# Side-chain substitutions in an antibody against a molybdopterin synthase subunit

Target, a bacterial molybdopterin synthase sulfur carrier subunit: MKIFLKYFSIYRDRFQKEEATRDYPSASSIKEIFLSHFQEGEDVEKFLKYTRFAVNAEFVPIETILNEGDELVFIPPVSGG

Starting antibody Fv, heavy and light variable domains: VH: QVQLVQSGAEVKKPGSSVKVSCKASGGSVEYLVISWVRQAPGQGLEWMGWIAPTLDATNYAQKFQGRVIITADESSNTAYMELNSLKSEDTAVYYCAKDKGFIFSDDGIYKITGFDIWGQGTMVTVSS VL: DIVLTQTPLSLPVSLGDQASISCRSSQSVVAGNGDTLFHWYLQKPGQSPKLLIYKVSNRASGVPDRFSGSGSGTDFTLKISRVEAEDLGVYFCSQADNSNRLTFGAGTKLELK

The predicted pose of the binder on its target:
């Protein structure tokens, strides 16, 4: 399942890119895809608490299951560090 | 399919306030972006503001800044528009409308794309 | 605020006519990502407005292909290739600026001669 990812702000800086296309298993959730961006053992609790998500320009819960060709955006908190 | 159903018509006196409700179904108000647009009798459309609960964000037209409060209540799945210090020129039909979707800018700022679902409208009459 | 000027304000037609409605903005309406957040709505008598065209030229769901939008920069046009009775009403152009502030044109009433 191909997913189009867009990275803004802290995620653009962290991943050193504005966008990516990645393959994931069918019926992957946003949570699974988001967590795949971090190393094992990394403390992701703050990211999970404050990040919001959009699919195809609509806000959605983190539990949302994605489909082939969906565009997923990680929306960081507004406080600009 | 999202639907928006608004509260009934109201008659108000100058100087009072009105709070119009916009109940969503077919989706959670938490994940919608709701705008309020009014239309005075025989006149055009005037945007008042929007709320994006997911972003904990509101934006108000400058003309209404300080008089309008737009809120959303997830437990009742309802958005509200409250307009204070009413004048006769506030007599209008008030619409809530859902944004179709939005485009993020380079810094992740929300962009409105257009209102694809509209409530039926609420007539608010301000007269002494 | 960006001012949208629609012309004409009233457009008398016969059924089957072509119709053209113009909307001019006081400044460019191009978003930071290059998209143009410019839209058309139709309000039929006694009804709520309905989205007709979004982002200049994209027809909303259920909108017949006799409707087309075009334009760039500050000049935008809505065309109806063959006016039908259900097309009568008031057409509004709209834009969203980079601060997510919206404005509407004053409207064009499409009505029978």

The site combines a target loop spanning Ala57 to Pro61, strand residues Arg52, Val73 and Ile75, and Phe8 and Arg12 nearby. Heavy Tyr31, Val33, Thr54, Leu55 and Phe102 surround target Phe59, while heavy Phe104 lies against target Phe8, Val73 and Ile75. The backbone of heavy Asp106 hydrogen-bonds to target Arg12.

All structures and binding outcomes here are computed predictions, with no assay behind them. Numbering is sequential along each chain. Each mutant is built on and compared with the reference, the best design so far, initially the starting antibody.

## 1. Heavy positions 31 and 55

With tryptophan in place of heavy Tyr31 and methionine in place of heavy Leu55, predicted binding is weaker. In the reference, Tyr31 of CDR-H1 covers target Phe59, Val60 and Pro61, and Leu55 of CDR-H2 adjoins the same phenylalanine. Both replacements could pack there in principle, but the mutant has no reliable pose to explain the decline.

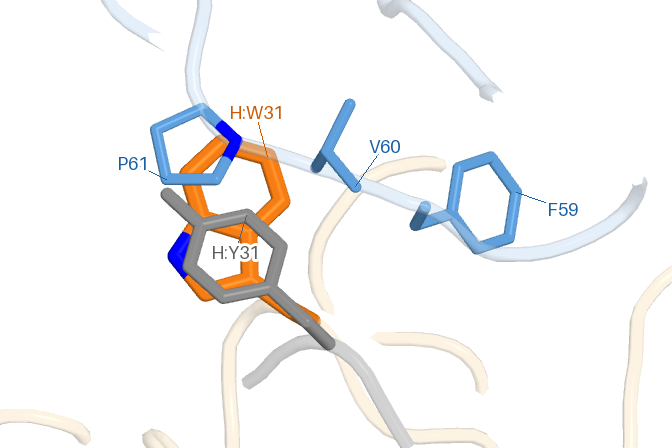
Tryptophan in place of heavy Tyr31 beside target Phe59, Val60 and Pro61, with the old side chain gray, the new one orange and the target blue. These views use one predicted model apiece and draw its polar contacts as dashes; the discussion ignores those that don't recur across predictions.

## 2. Heavy positions 31 and 105

Aspartate in place of both heavy Tyr31 and heavy Ser105 is predicted to be strongly deleterious. No dependable pose emerges. Ser105 only grazes target Phe8 in the reference, so the likelier cause is the exchange of a ring for a charge beside nonpolar target Phe59, Val60 and Pro61.

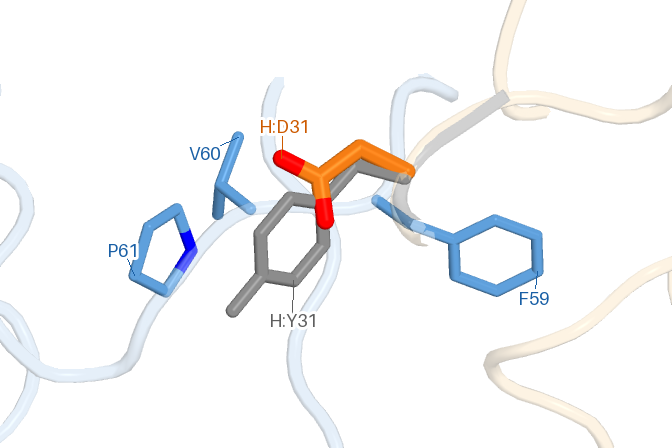
Aspartate in place of heavy Tyr31, overlaid on the earlier pose near target Phe59, Val60 and Pro61.

## 3. Heavy positions 52 and 55

The mutant with phenylalanine in place of heavy Ala52 and valine in place of heavy Leu55 is predicted to bind much worse. Its placement is uncertain. Ala52 has no steady target contact, and a ring there may crowd CDR-H2, while valine may fall short of target Phe59.

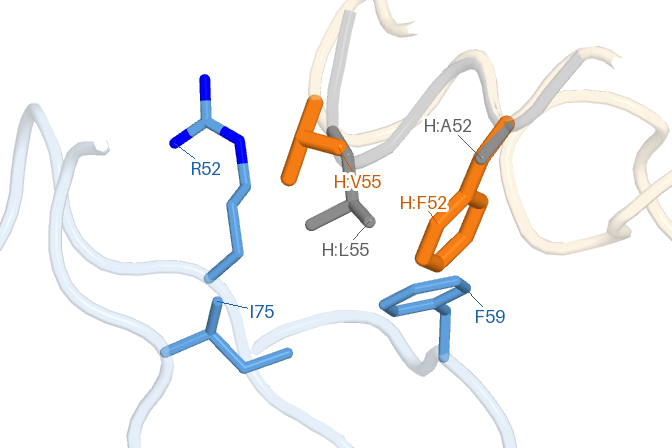
Phenylalanine in place of heavy Ala52 and valine in place of heavy Leu55, overlaid on the earlier pose near target Arg52, Phe59 and Ile75.

## 4. Heavy positions 99 and 102

Glycine in place of heavy Asp99, with leucine in place of heavy Phe102, is expected to enhance affinity. Both lie in CDR-H3. Leu102 retains the packing against target Phe59 and the main-chain hydrogen bond to target Ala57, and position 99 remains out of steady contact. These unchanged contacts do not explain the gain. This mutant becomes the reference.

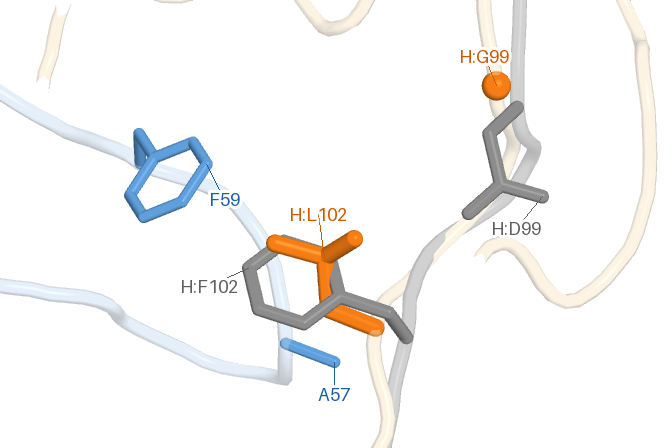
Glycine in place of heavy Asp99 and leucine in place of heavy Phe102, with target Ala57 and Phe59.

## 5. Heavy positions 31 and 101

Predicted binding is far weaker with glycine in place of heavy Tyr31 and threonine in place of heavy Gly101. The pose is unresolved. Glycine leaves no side chain to cover target Phe59, Val60 and Pro61, and threonine may constrain CDR-H3 where it brushes target Ala57.

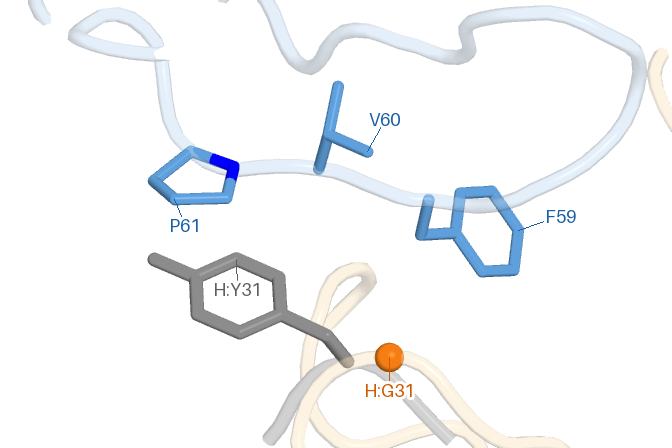
Glycine in place of heavy Tyr31, with target Phe59, Val60 and Pro61.

## 6. Heavy positions 31 and 104

Methionine in place of heavy Tyr31, with leucine in place of heavy Phe104, is predicted to be very harmful. Met31 keeps the tyrosine's partners. Phe104 in the reference spans target Phe8, Ala54, Ala57, Val73 and Ile75, whereas leucine misses both alanines. Incomplete filling of this hydrophobic patch may contribute, as may the loss of the ring at 31.

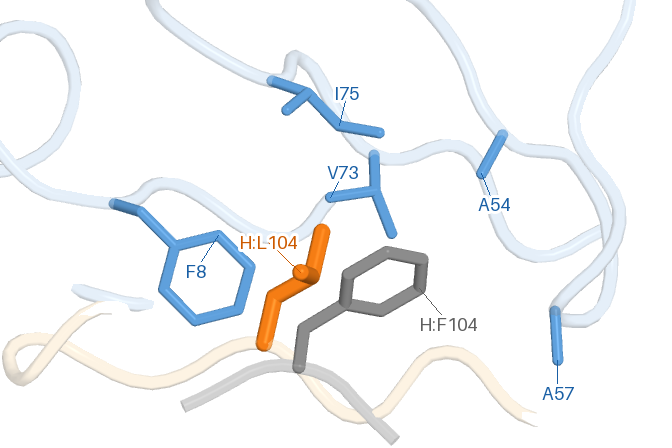
Leucine in place of heavy Phe104 among target Phe8, Ala54, Ala57, Val73 and Ile75.

## 7. Heavy positions 54 and 113

Valine in place of heavy Thr54 and serine in place of heavy Thr113 are together predicted to be neutral. Valine resembles threonine in shape and preserves the packing against target Arg52 and Phe59. The hydrogen bond to Arg52 uses the antibody backbone, so it survives without the hydroxyl. Neither residue at 113 steadily touches the target. The reference stands.

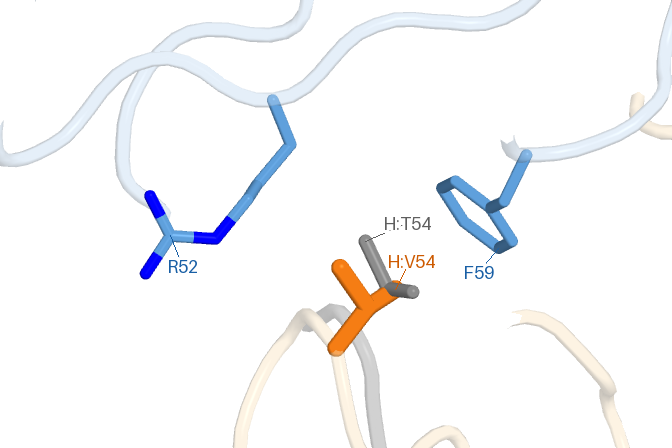
Valine in place of heavy Thr54 beside target Arg52 and Phe59.

## 8. Heavy positions 31 and 105

With phenylalanine in place of heavy Tyr31 and methionine in place of heavy Ser105, predicted binding is essentially unchanged. Phe31 covers the same target Phe59, Val60 and Pro61, suggesting that the ring matters more than the hydroxyl. Met105, like serine, only skims target Phe8. Neither substitution is retained.

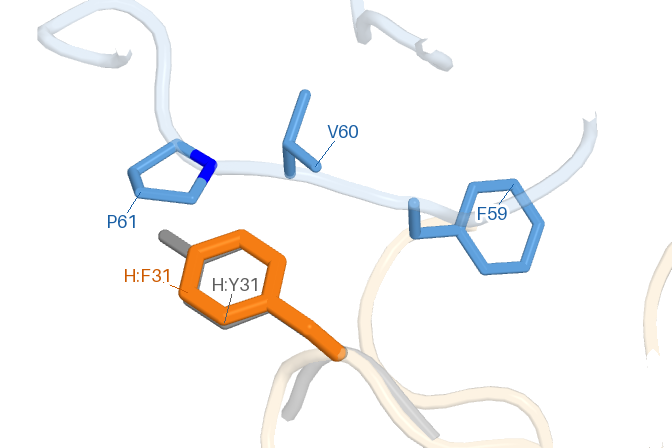
Phenylalanine in place of heavy Tyr31 against target Phe59, Val60 and Pro61.

## 9. Heavy positions 31 and 101

Leucine in place of heavy Tyr31, with lysine in place of heavy Gly101, is expected to reduce affinity. Leu31 keeps the tyrosine's partners, Lys101 rests against target Ala57, and the heavy Asp106 backbone regains its hydrogen bond to target Arg12. However, heavy Val33 loses target Phe59, so looser packing around that ring may outweigh the additions.

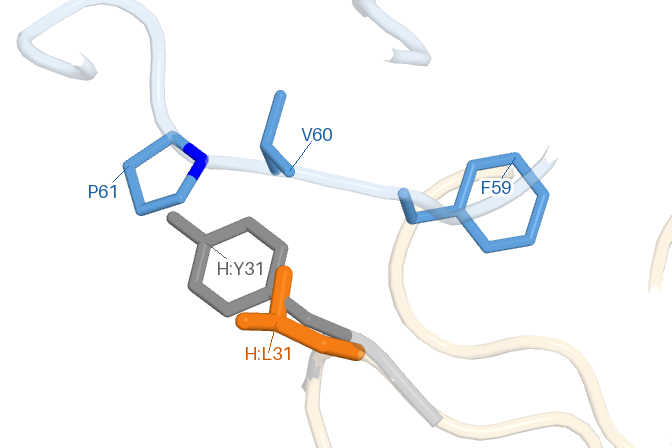
Leucine in place of heavy Tyr31 beside target Phe59, Val60 and Pro61.

## 10. Heavy positions 102 and 106

Valine in place of heavy Leu102, with glycine in place of heavy Asp106, is predicted to be harmless, though no improvement. Valine maintains the main-chain bond to target Ala57 and the contact with target Phe59. Asp106 only grazes target Phe8, Ser9 and Arg12 in the reference. In the mutant, heavy Asp107 forms a salt bridge with Arg12, possibly compensating for the missing acid. The reference is kept.

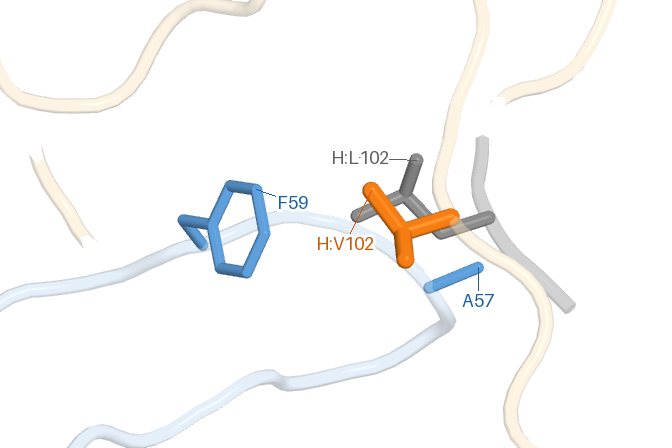
Valine in place of heavy Leu102 beside target Ala57 and Phe59.

## 11. Heavy positions 31 and 101

The mutant with isoleucine in place of heavy Tyr31 and leucine in place of heavy Gly101 is predicted to bind far worse. It lacks a reliable pose. Branched isoleucine may cover target Phe59, Val60 and Pro61 less well than a flat ring, and losing Gly101 may also count.

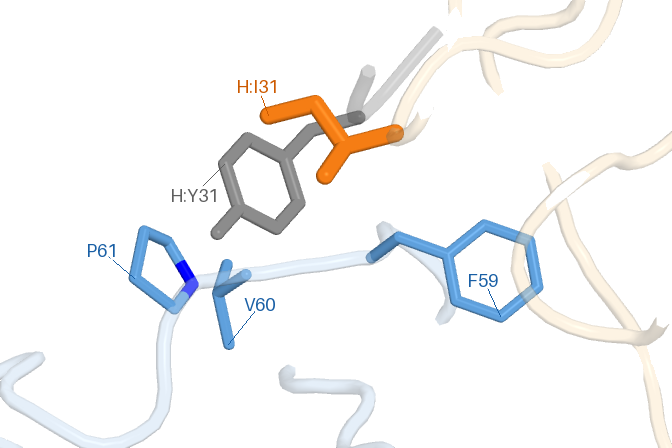
Isoleucine in place of heavy Tyr31, with target Phe59, Val60 and Pro61.

## 12. Heavy position 105 and light position 30

Histidine in place of heavy Ser105 and leucine in place of light Val30 leave predicted binding about the same. Position 105 again only brushes target Phe8, and light position 30, in CDR-L1, has no steady target contact before or after. Both appear peripheral, and neither substitution is carried forward.

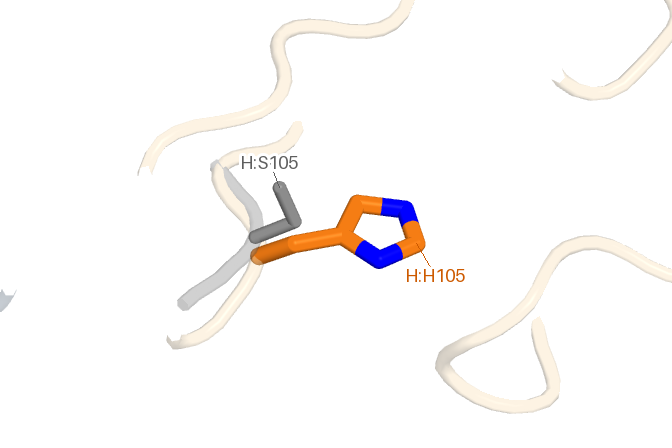
Histidine in place of heavy Ser105, with no target residue near enough to draw.

## 13. Heavy positions 31 and 106

Serine in place of heavy Tyr31, with glycine in place of heavy Asp106, is expected to reduce affinity sharply. The pose is uncertain. Because Gly106 is tolerated in mutant 10, suspicion falls on serine, which is small and polar for the nonpolar target loop.

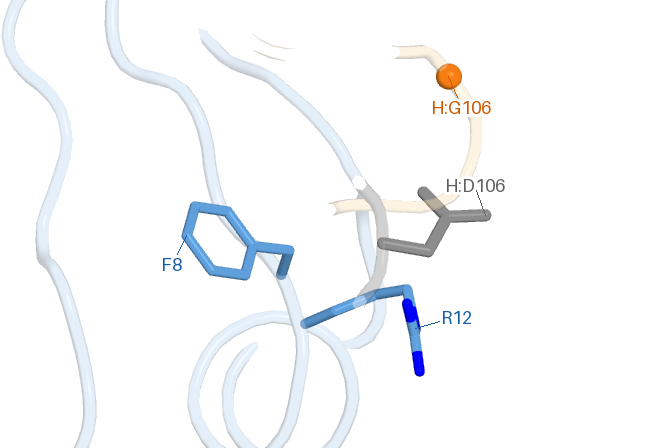
Glycine in place of heavy Asp106, overlaid on the earlier pose near target Phe8 and Arg12.

## 14. Heavy positions 31 and 33

Tryptophan in place of heavy Tyr31 and tyrosine in place of heavy Val33 are jointly predicted to be highly deleterious. Trp31 keeps the tyrosine's partners, but Tyr33 loses valine's contact with target Phe59. Packing against target Arg52 shifts from heavy Thr54 to heavy Leu55, suggesting that the added bulk disturbs the fit.

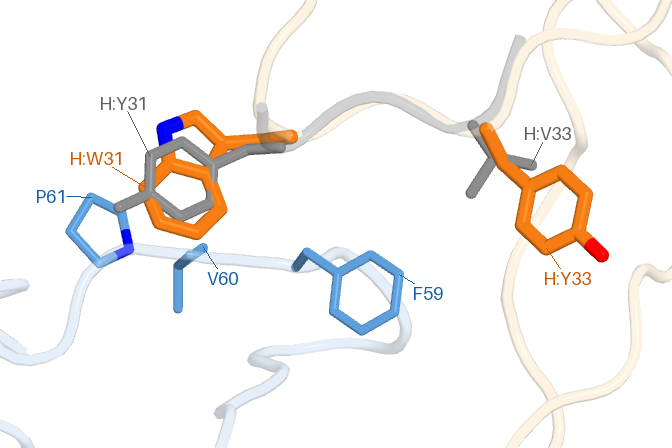
Tryptophan in place of heavy Tyr31 and tyrosine in place of heavy Val33, with target Phe59, Val60 and Pro61.

## 15. Heavy positions 31 and 108

With lysine in place of heavy Tyr31 and arginine in place of heavy Gly108, predicted binding is much weaker. No trustworthy pose is available. Lysine would bring a charge to the nonpolar target loop, and arginine adds bulk and charge where glycine just reaches target Val78. Either could be responsible.

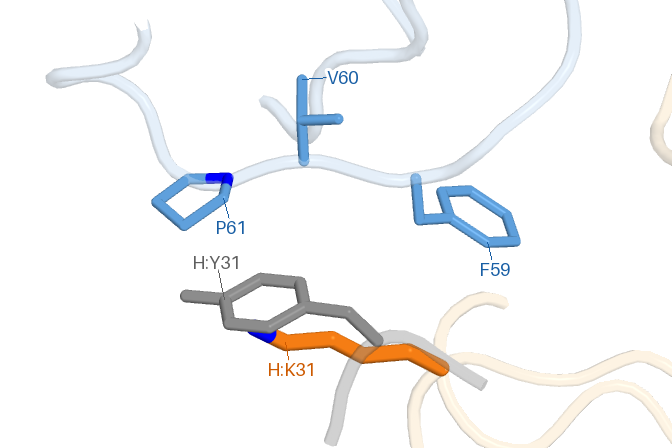
Lysine in place of heavy Tyr31, with target Phe59, Val60 and Pro61.

## 16. Heavy positions 31 and 104

Arginine in place of heavy Tyr31, with methionine in place of heavy Phe104, is predicted to be severely harmful. Arg31 still lies along the target loop, but heavy Val33 loses target Phe59. Met104 retains target Phe8 and Ile75 while giving up Ala54, Ala57 and Val73. As with leucine, a nonaromatic side chain seems to underfill this patch, although neither is tested alone.

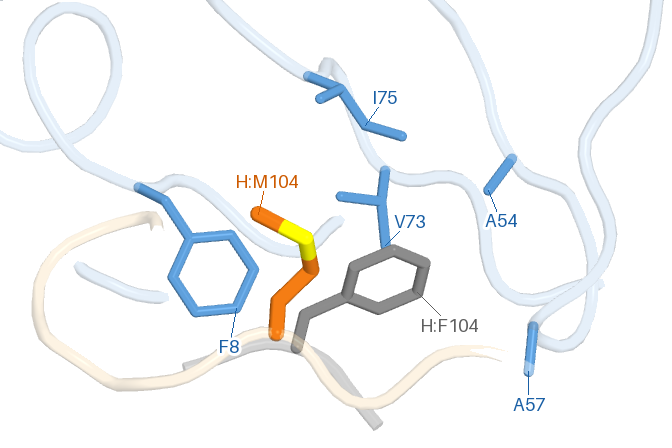
Methionine in place of heavy Phe104, with target Phe8, Ala54, Ala57, Val73 and Ile75.

## 17. Heavy positions 55 and 107

The mutant with alanine in place of heavy Leu55 and tyrosine in place of heavy Asp107 is predicted to bind much worse. Alanine scarcely reaches target Phe59, against which leucine packs. Tyr107 gains only a glancing contact with target Ser9 and removes an acid that can pair with target Arg12, as in mutant 10. Both losses may contribute.

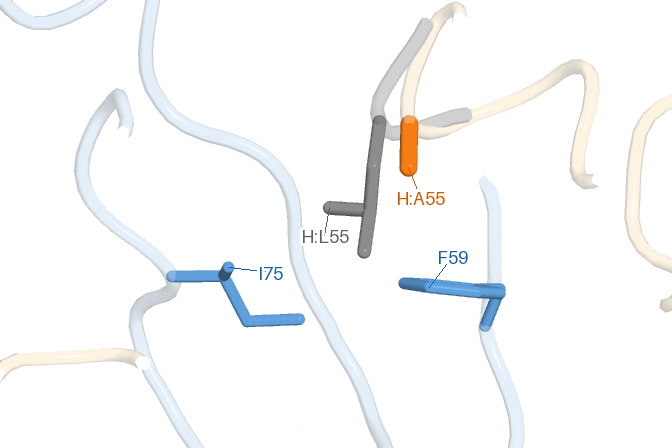
Alanine in place of heavy Leu55, with target Phe59 and Ile75.

## 18. Heavy position 111 and light position 60

Phenylalanine in place of both heavy Lys111 and light Ala60 is predicted to be beneficial. Lys111 has no steady target contact, whereas Phe111 joins the hydrophobic cluster around target Phe59. Light position 60, in CDR-L2, remains out of steady contact. The new packing is a plausible cause, although the substitutions are not separated. This mutant becomes the reference.

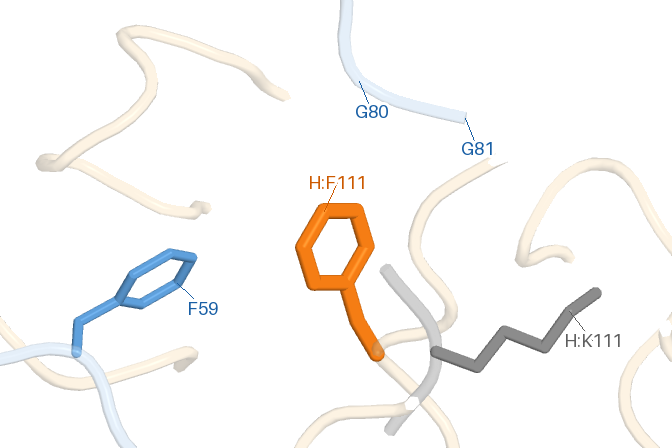
Phenylalanine in place of heavy Lys111, with target Phe59, Gly80 and Gly81.

## Final design and target preferences

Mutant 18 is the best overall, carrying heavy Gly99, Leu102 and Phe111 and light Phe60. Its predicted binding is far stronger than that of the starting antibody, with moderate confidence in the modelled interface.

Final sequence: VH: QVQLVQSGAEVKKPGSSVKVSCKASGGSVEYLVISWVRQAPGQGLEWMGWIAPTLDATNYAQKFQGRVIITADESSNTAYMELNSLKSEDTAVYYCAKGKGLIFSDDGIYFITGFDIWGQGTMVTVSS VL: DIVLTQTPLSLPVSLGDQASISCRSSQSVVAGNGDTLFHWYLQKPGQSPKLLIYKVSNRFSGVPDRFSGSGSGTDFTLKISRVEAEDLGVYFCSQADNSNRLTFGAGTKLELK

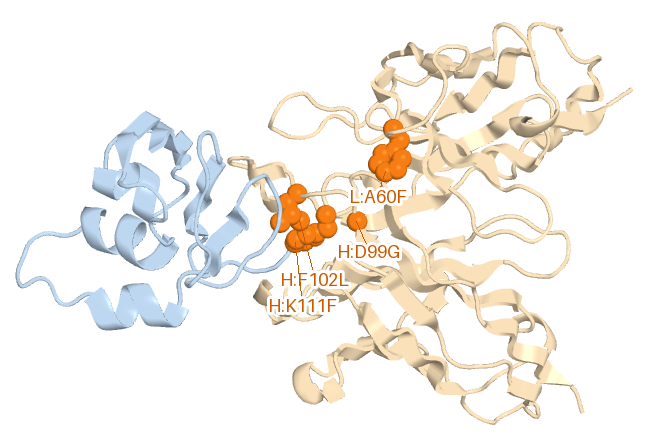
The final complex, with the target pale blue, the antibody pale orange and side chains that differ from the start as orange spheres.

The predictions favor enclosing target Phe59 with heavy positions 31, 33, 54, 55, 102 and 111. Position 31 does best with tyrosine or phenylalanine; every other residue tried appears in a poorer mutant, always alongside a second substitution. The preferred neighbors are valine at 33, threonine or valine at 54, leucine at 55, leucine or valine at 102, and phenylalanine at 111. Backbone hydrogen bonds from heavy 54 to target Arg52 and heavy 102 to target Ala57 persist across these choices.

Heavy Phe104 is favored on the second hydrophobic patch, formed by target Phe8, Ala54, Val73 and Ile75. An acid can pair with target Arg12, as heavy Asp106 does in the final model, though it also lies near the like charge of target Glu18 and can be dispensable. Heavy 105 tolerates serine, methionine and histidine. The predictions argue against charged, small or oversized residues at heavy 31, bulk at 33, shortening at 55, and removing the ring at 104.